# Substitutions in an antibody Fv against 7,8-dihydroneopterin aldolase

A surface that mixes exposed carboxylates with nonpolar side chains poses a chemical problem: burying the nonpolar groups is favourable, but stripping water from the acids is costly unless they find new partners. The site considered here, on 7,8-dihydroneopterin aldolase from Actinomycetes, spread such a mixture across helices, strands and loops. Binding was never measured, and all structures and outcomes were computed predictions.

Target sequence: MFARHQSASGPTAGRGVRSEHTGAESVRPVRPARRDVIRLMGISAVGHHGVFEAEKREGQPFAVDVVMHVDVAEAAATDDLTKTVNYAEVGDLVAGFIMGEPFDLIETLADRIAGTILQTQPLAGTVEVTVHKPQAPLPHEFHDVQVTVVRDRADLEASR

Starting Fv: VH: QVQLQESGGGLVNLGGSMTLSCVASGFTFFIAAMSWVRQTPEKTLELVAAIGQFGRRTYYPDTLKGRVTISRDNAKKTLYLQMSSLNFEDTALYYCARFSFLLSSLAYWGQGTTVTVSS VL: DIELTQSPPSLPVSLGDQVSISCRSSQSFPDFLGNIYLHWYLQKPGQSPKLVIYKLSNRFSGVPDRFSGSGSGTDFTLKISRVAAEDLGLYFCSQSYKVSITFGSGTKLEIK

Binder residues carry HC (heavy chain) or LC (light chain), and unprefixed residues belong to the target. Numbering is sequential along each chain. The parent in each round was the best design so far.

## Round 1: HC R56H and R57N

In CDR-H2, HC Arg56 formed a salt bridge with the loop residue Glu101, while HC Arg57 lay against Glu101 and Pro102. The double change was predicted to be neutral for binding, and the parent was kept. In a shifted pose, HC His56 hydrogen-bonded to Glu101 and HC Asn57 grazed it. New CDR-H1 contacts with Glu89 may have offset the lost salt bridge.

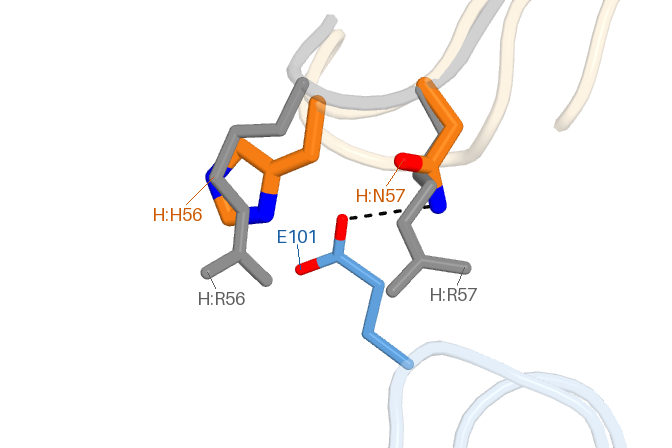
HC R56H and R57N near Glu101, with the old binder overlaid on the new pose (old side chains gray, new orange, target residues blue). In every panel, a dashed line is a polar contact in that particular model; the text counts only contacts that most of the models share.

## Round 2: HC F30L and LC L33V

The binder was altered at HC Phe30 (CDR-H1), which touched Thr116, and LC Leu33 (CDR-L1), which touched Val46. Its predicted grip loosened, and the pair was dropped. Neither smaller side chain held a steady contact, suggesting lost nonpolar packing, although their effects were not separated.

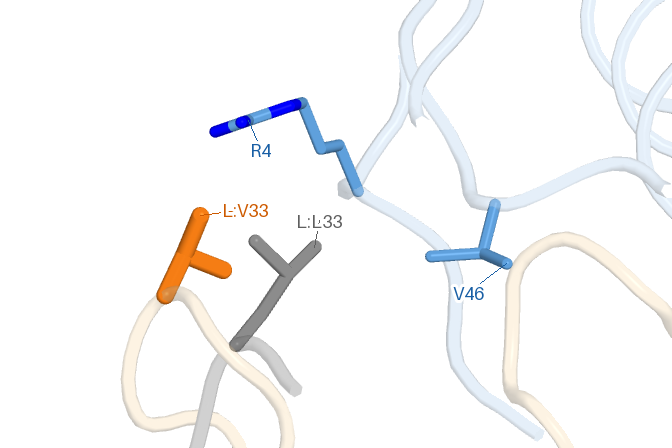
LC L33V with Arg4 and Val46.

## Round 3: HC G55E and L102F

The backbone of HC Gly55 bonded to Glu101, and HC Leu102 in CDR-H3 rested on the helical Asp92. The variant's affinity was estimated to be close to that of the parent, which was retained. HC Glu55 lost contact, whereas HC Phe102 stayed on Asp92 and added a backbone hydrogen bond, perhaps an even exchange.

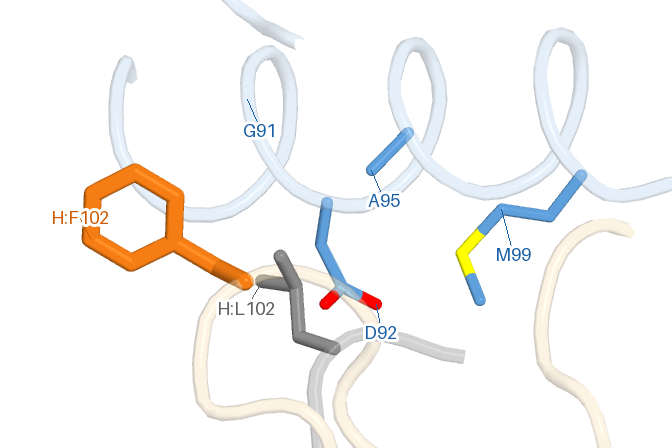
HC L102F with Gly91, Asp92, Ala95 and Met99.

## Round 4: HC S100I

HC Ser100 in CDR-H3 had no persistent target contact. The prediction flagged its substitution as an affinity gain, and the variant became the parent. HC Ile100 only brushed Asp92, too little to explain the result; it may instead have shaped the loop.

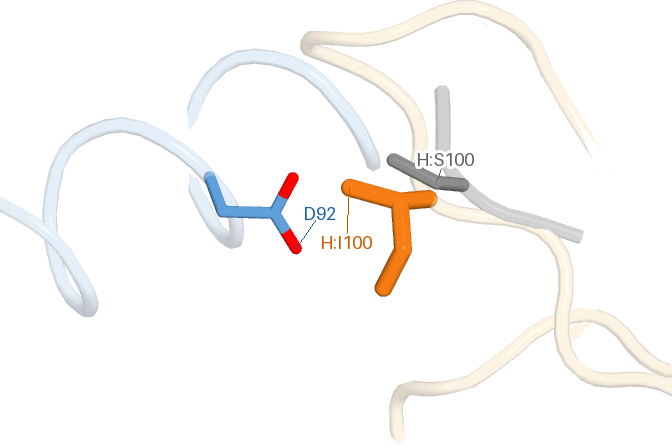
HC S100I with Asp92.

## Round 5: LC F32N and L33F

In this parent, LC Phe32 covered Val46, Gly59 and Gln60, and LC Leu33 lay along the strand from Ser44 to Val46. Together, the substitutions produced no net change in modelled binding and were not kept. LC Asn32 merely skimmed Glu58, but LC Phe33 packed against Val46, Gln60 and Pro61, possibly standing in for the lost ring.

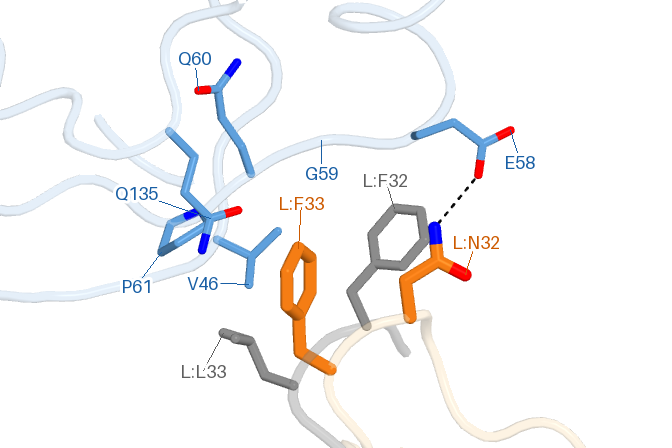
LC F32N and L33F near Val46, Glu58, Gln60 and Pro61, with the old binder overlaid on the new pose.

## Round 6: HC R57N, HC R98N and LC L33N

Asparagine replaced HC Arg57, which contacted Glu101 and Pro102; HC Arg98, which grazed Asp92; and LC Leu33, on the Val46 strand. The change was predicted to hurt binding and was discarded. HC Asn57 still engaged Glu101, HC Asn98 made no lasting contact, and LC Asn33 scarcely reached Val46 and Pro61. A polar amide plausibly suited that nonpolar patch poorly, though no substitution was isolated.

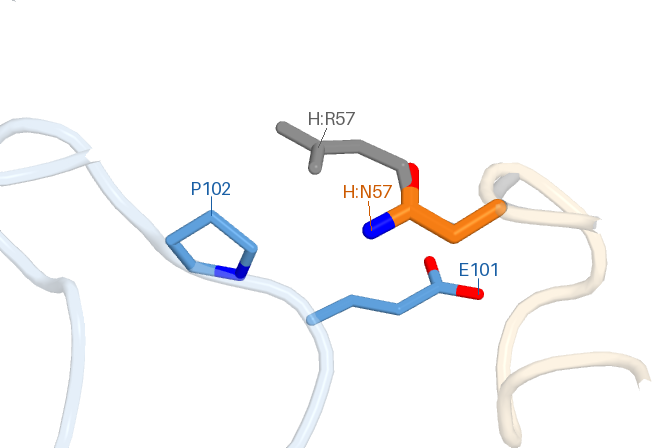
HC R57N with Glu101 and Pro102.

## Round 7: LC V99E

The binder was altered at LC Val99, a CDR-L3 residue without stable target contact. Its predicted grip remained about the same, and the parent stood. LC Glu99 also stayed clear of the target, which probably explained the tolerance.

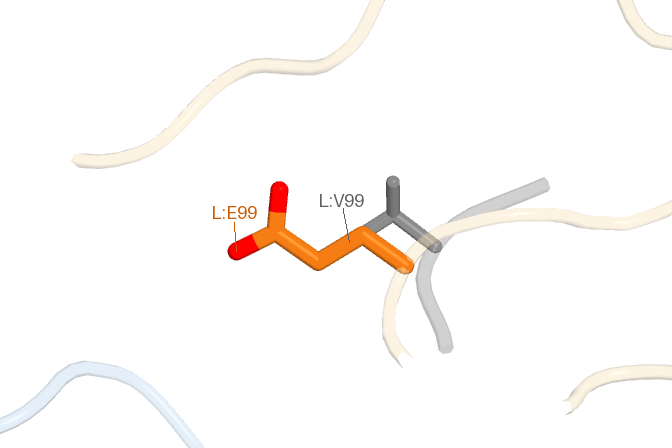
LC V99E, with no target residue close enough to draw.

## Round 8: HC F54P, HC L102V and LC F32S

HC Phe54 touched Phe97, Glu101 and Phe103; HC Leu102 touched Gly91, Asp92 and Ala95; and LC Phe32 covered the Val46 patch. The variant's estimated affinity was near the parent's, and it was not adopted. HC Pro54 kept Phe97, HC Val102 kept Asp92, and LC Ser32 made only glancing contacts. CDR-H2 lost backbone bonds to Glu101, perhaps balanced by CDR-H1 gains at Glu89 and Thr120.

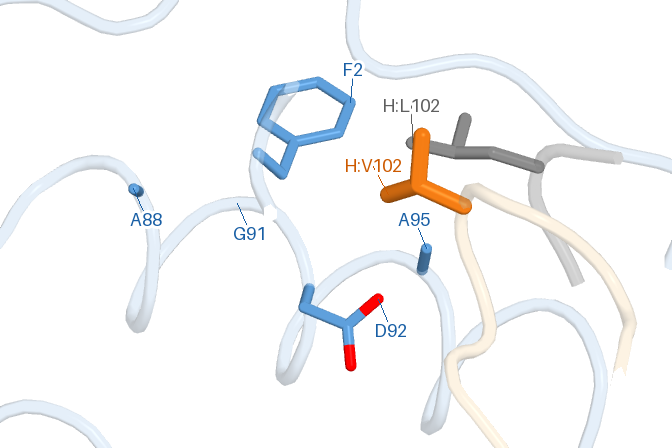
HC L102V with Ala88, Gly91, Asp92 and Ala95.

## Round 9: HC R56Y, I100R and F101R

HC Arg56 paired with Glu101, HC Ile100 bordered Asp92, and HC Phe101 lay over Ala95, Gly96, Met99 and Gly100. The prediction flagged a large affinity loss, and the parent was kept. The variant could not be placed reliably on the target, so its contacts were unknown. Long, charged side chains may have disrupted the nonpolar CDR-H3, but the loss could not be assigned to one substitution.

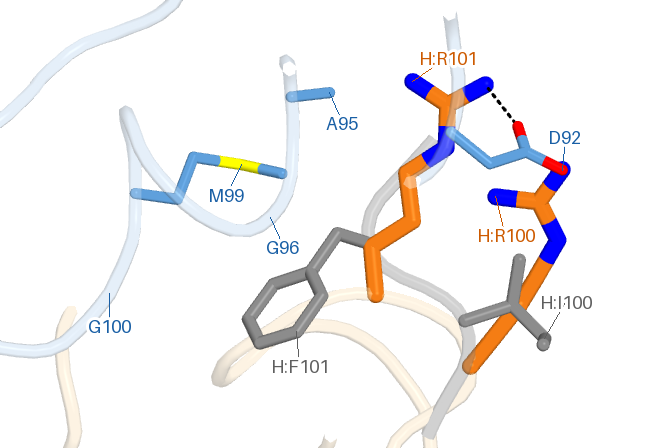
HC I100R and F101R with Asp92, Ala95, Gly96, Met99 and Gly100.

## Round 10: HC I100L

HC Ile100, in marginal contact with Asp92, was exchanged for its isomer. Introduced into the parent, leucine produced a large loss in predicted binding and was rejected. No dependable pose emerged. Since serine had been workable and isoleucine better, hydrophobicity alone was no explanation; leucine's branch, farther from the backbone, may have fitted the loop poorly.

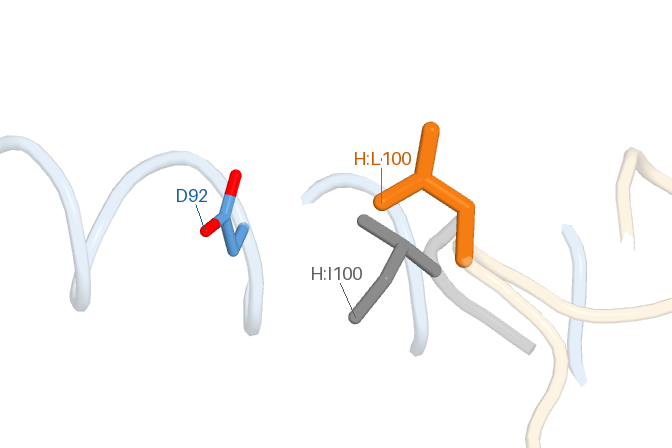
HC I100L with Asp92.

## Round 11: HC G52K

HC Gly52 in CDR-H2 lightly touched Glu101. The change to lysine was predicted to hurt binding and was not carried forward. HC Lys52 bonded to the Met99 backbone and CDR-H1 gained contacts, but HC Gln53 lost its bond to Glu101, HC Phe54 left Phe103, and HC Phe101 left Gly100. These losses may have outweighed the gains.

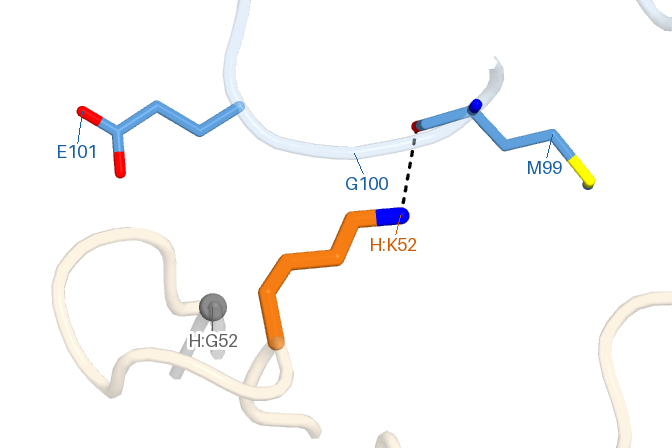
HC G52K with Met99, Gly100 and Glu101.

## Round 12: HC F30D

The binder was altered at HC Phe30, which in this parent only skirted Thr116, Gln119 and Thr120. Its modelled grip was essentially unchanged, and the parent remained. HC Asp30 made no steady contact, so the ring appeared dispensable here. This hinted that LC L33V had caused the loss in round 2, albeit in a different parent.

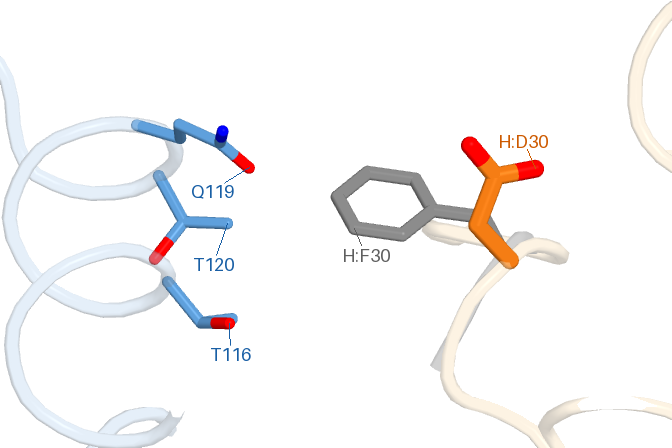
HC F30D with Thr116, Gln119 and Thr120.

## Round 13: HC F54R and LC F32L

HC Phe54 sat against Phe97, Glu101 and Phe103, and LC Phe32 against Val46, Gly59 and Gln60. The variant's affinity was estimated to exceed the parent's, and both substitutions were carried forward. HC Arg54 took over the Glu101 salt bridge from HC Arg56, bonded to the Pro102 backbone and still touched Phe103, while LC Leu32 retained Val46 and Gln60. Arginine's combination of charge and aliphatic length plausibly suited this loop, although its contribution was not isolated.

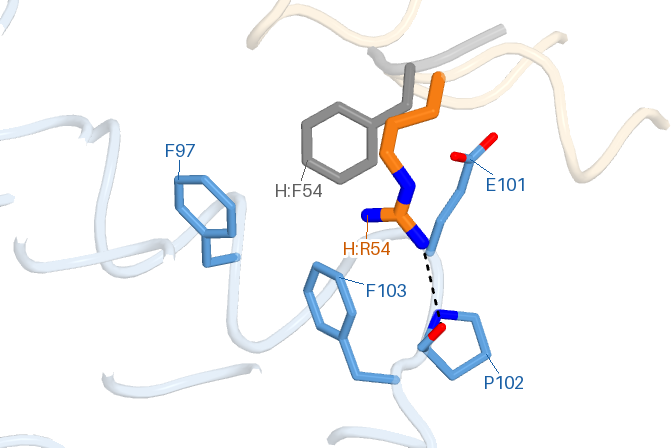
HC F54R with Phe97, Glu101, Pro102 and Phe103.

## Round 14: HC G52R and LC L32Q

HC Gly52 grazed Glu101, and LC Leu32 rested on Val46 and Gln60. The prediction flagged little effect on affinity, and the pair was set aside. HC Arg52 touched the target only lightly, while LC Gln32 bonded to the backbones of Glu58 and Gly59 and met Pro61. Either arginine was better tolerated than lysine had been, or the glutamine masked its cost.

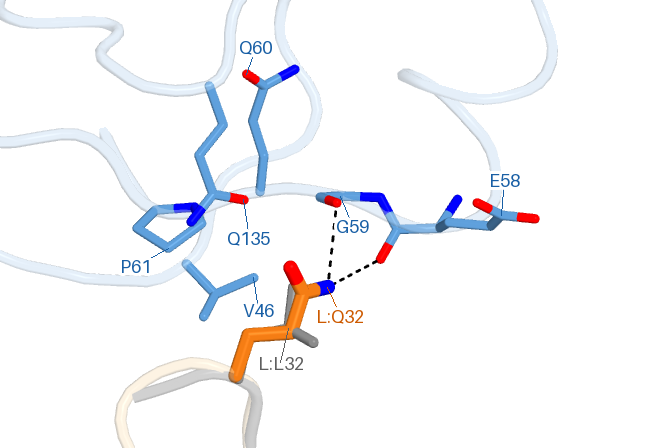
LC L32Q with Val46, Glu58, Gly59, Gln60 and Pro61.

## Round 15: HC R54S, LC K98E and LC V99E

HC Arg54 engaged Glu101, Pro102 and Phe103, whereas LC Lys98 and LC Val99 had no steady contacts. Introduced into the parent, the substitutions produced a gain in predicted binding and were kept. HC Ser54 hardly reached Glu101, and neither glutamate engaged the target. The pose shifted, exchanging CDR-H2 backbone bonds to Glu101 for CDR-H1 packing against Glu89, Gln119 and Thr120. This repositioning may have helped, but its cause was unresolved; LC V99E alone had earlier appeared neutral.

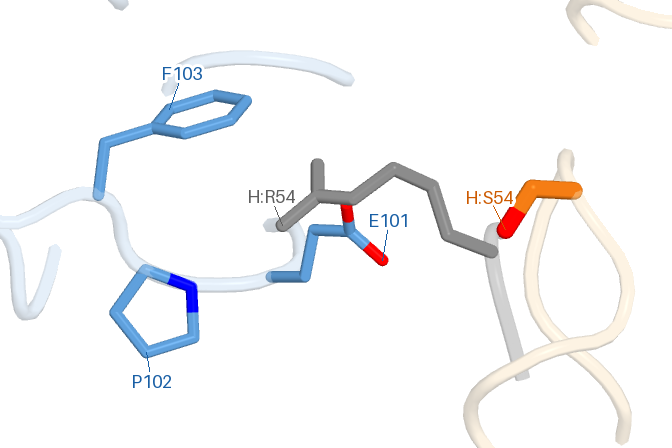
HC R54S with Glu101, Pro102 and Phe103.

## The design with HC F54S and S100I and LC F32L, K98E and V99E

The round 15 variant was the best overall and was predicted to bind far better than the starting Fv, with a confidently modelled interface.

Final Fv: VH: QVQLQESGGGLVNLGGSMTLSCVASGFTFFIAAMSWVRQTPEKTLELVAAIGQSGRRTYYPDTLKGRVTISRDNAKKTLYLQMSSLNFEDTALYYCARFIFLLSSLAYWGQGTTVTVSS VL: DIELTQSPPSLPVSLGDQVSISCRSSQSFPDLLGNIYLHWYLQKPGQSPKLVIYKLSNRFSGVPDRFSGSGSGTDFTLKISRVAAEDLGLYFCSQSYEESITFGSGTKLEIK

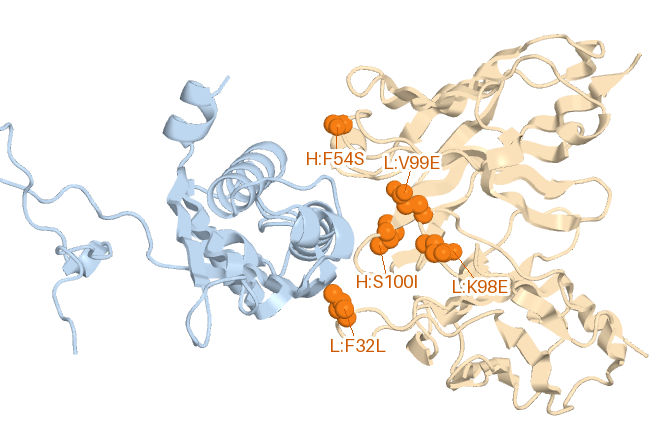
The final complex, with the target pale blue, the binder pale orange and side chains that differ from the start as orange spheres.

The predictions favoured a nonpolar CDR-H3 against the helix spanning Gly91 to Met99, where HC Phe101 and HC Leu102 supplied packing and their backbones bonded to Asp92. Beside them, HC Ile100 was the only individually demonstrated gain. On the Val46 strand, LC position 33 appeared to need a sizeable hydrophobic residue, leucine or phenylalanine, whereas LC position 32 was more permissive.

Polar partners served the remaining acids and exposed backbone: HC Arg56 paired with Glu101, HC Thr28 bonded to Glu89, and HC Gln53 and HC Arg57 bonded to Gly96 and Gly100, respectively. HC positions 30 and 54 accepted varied chemistry. The predictions disfavoured HC Leu100 and HC Lys52 and, on evidence from combined substitutions only, a small or polar residue at LC position 33 and arginines at HC positions 100 and 101.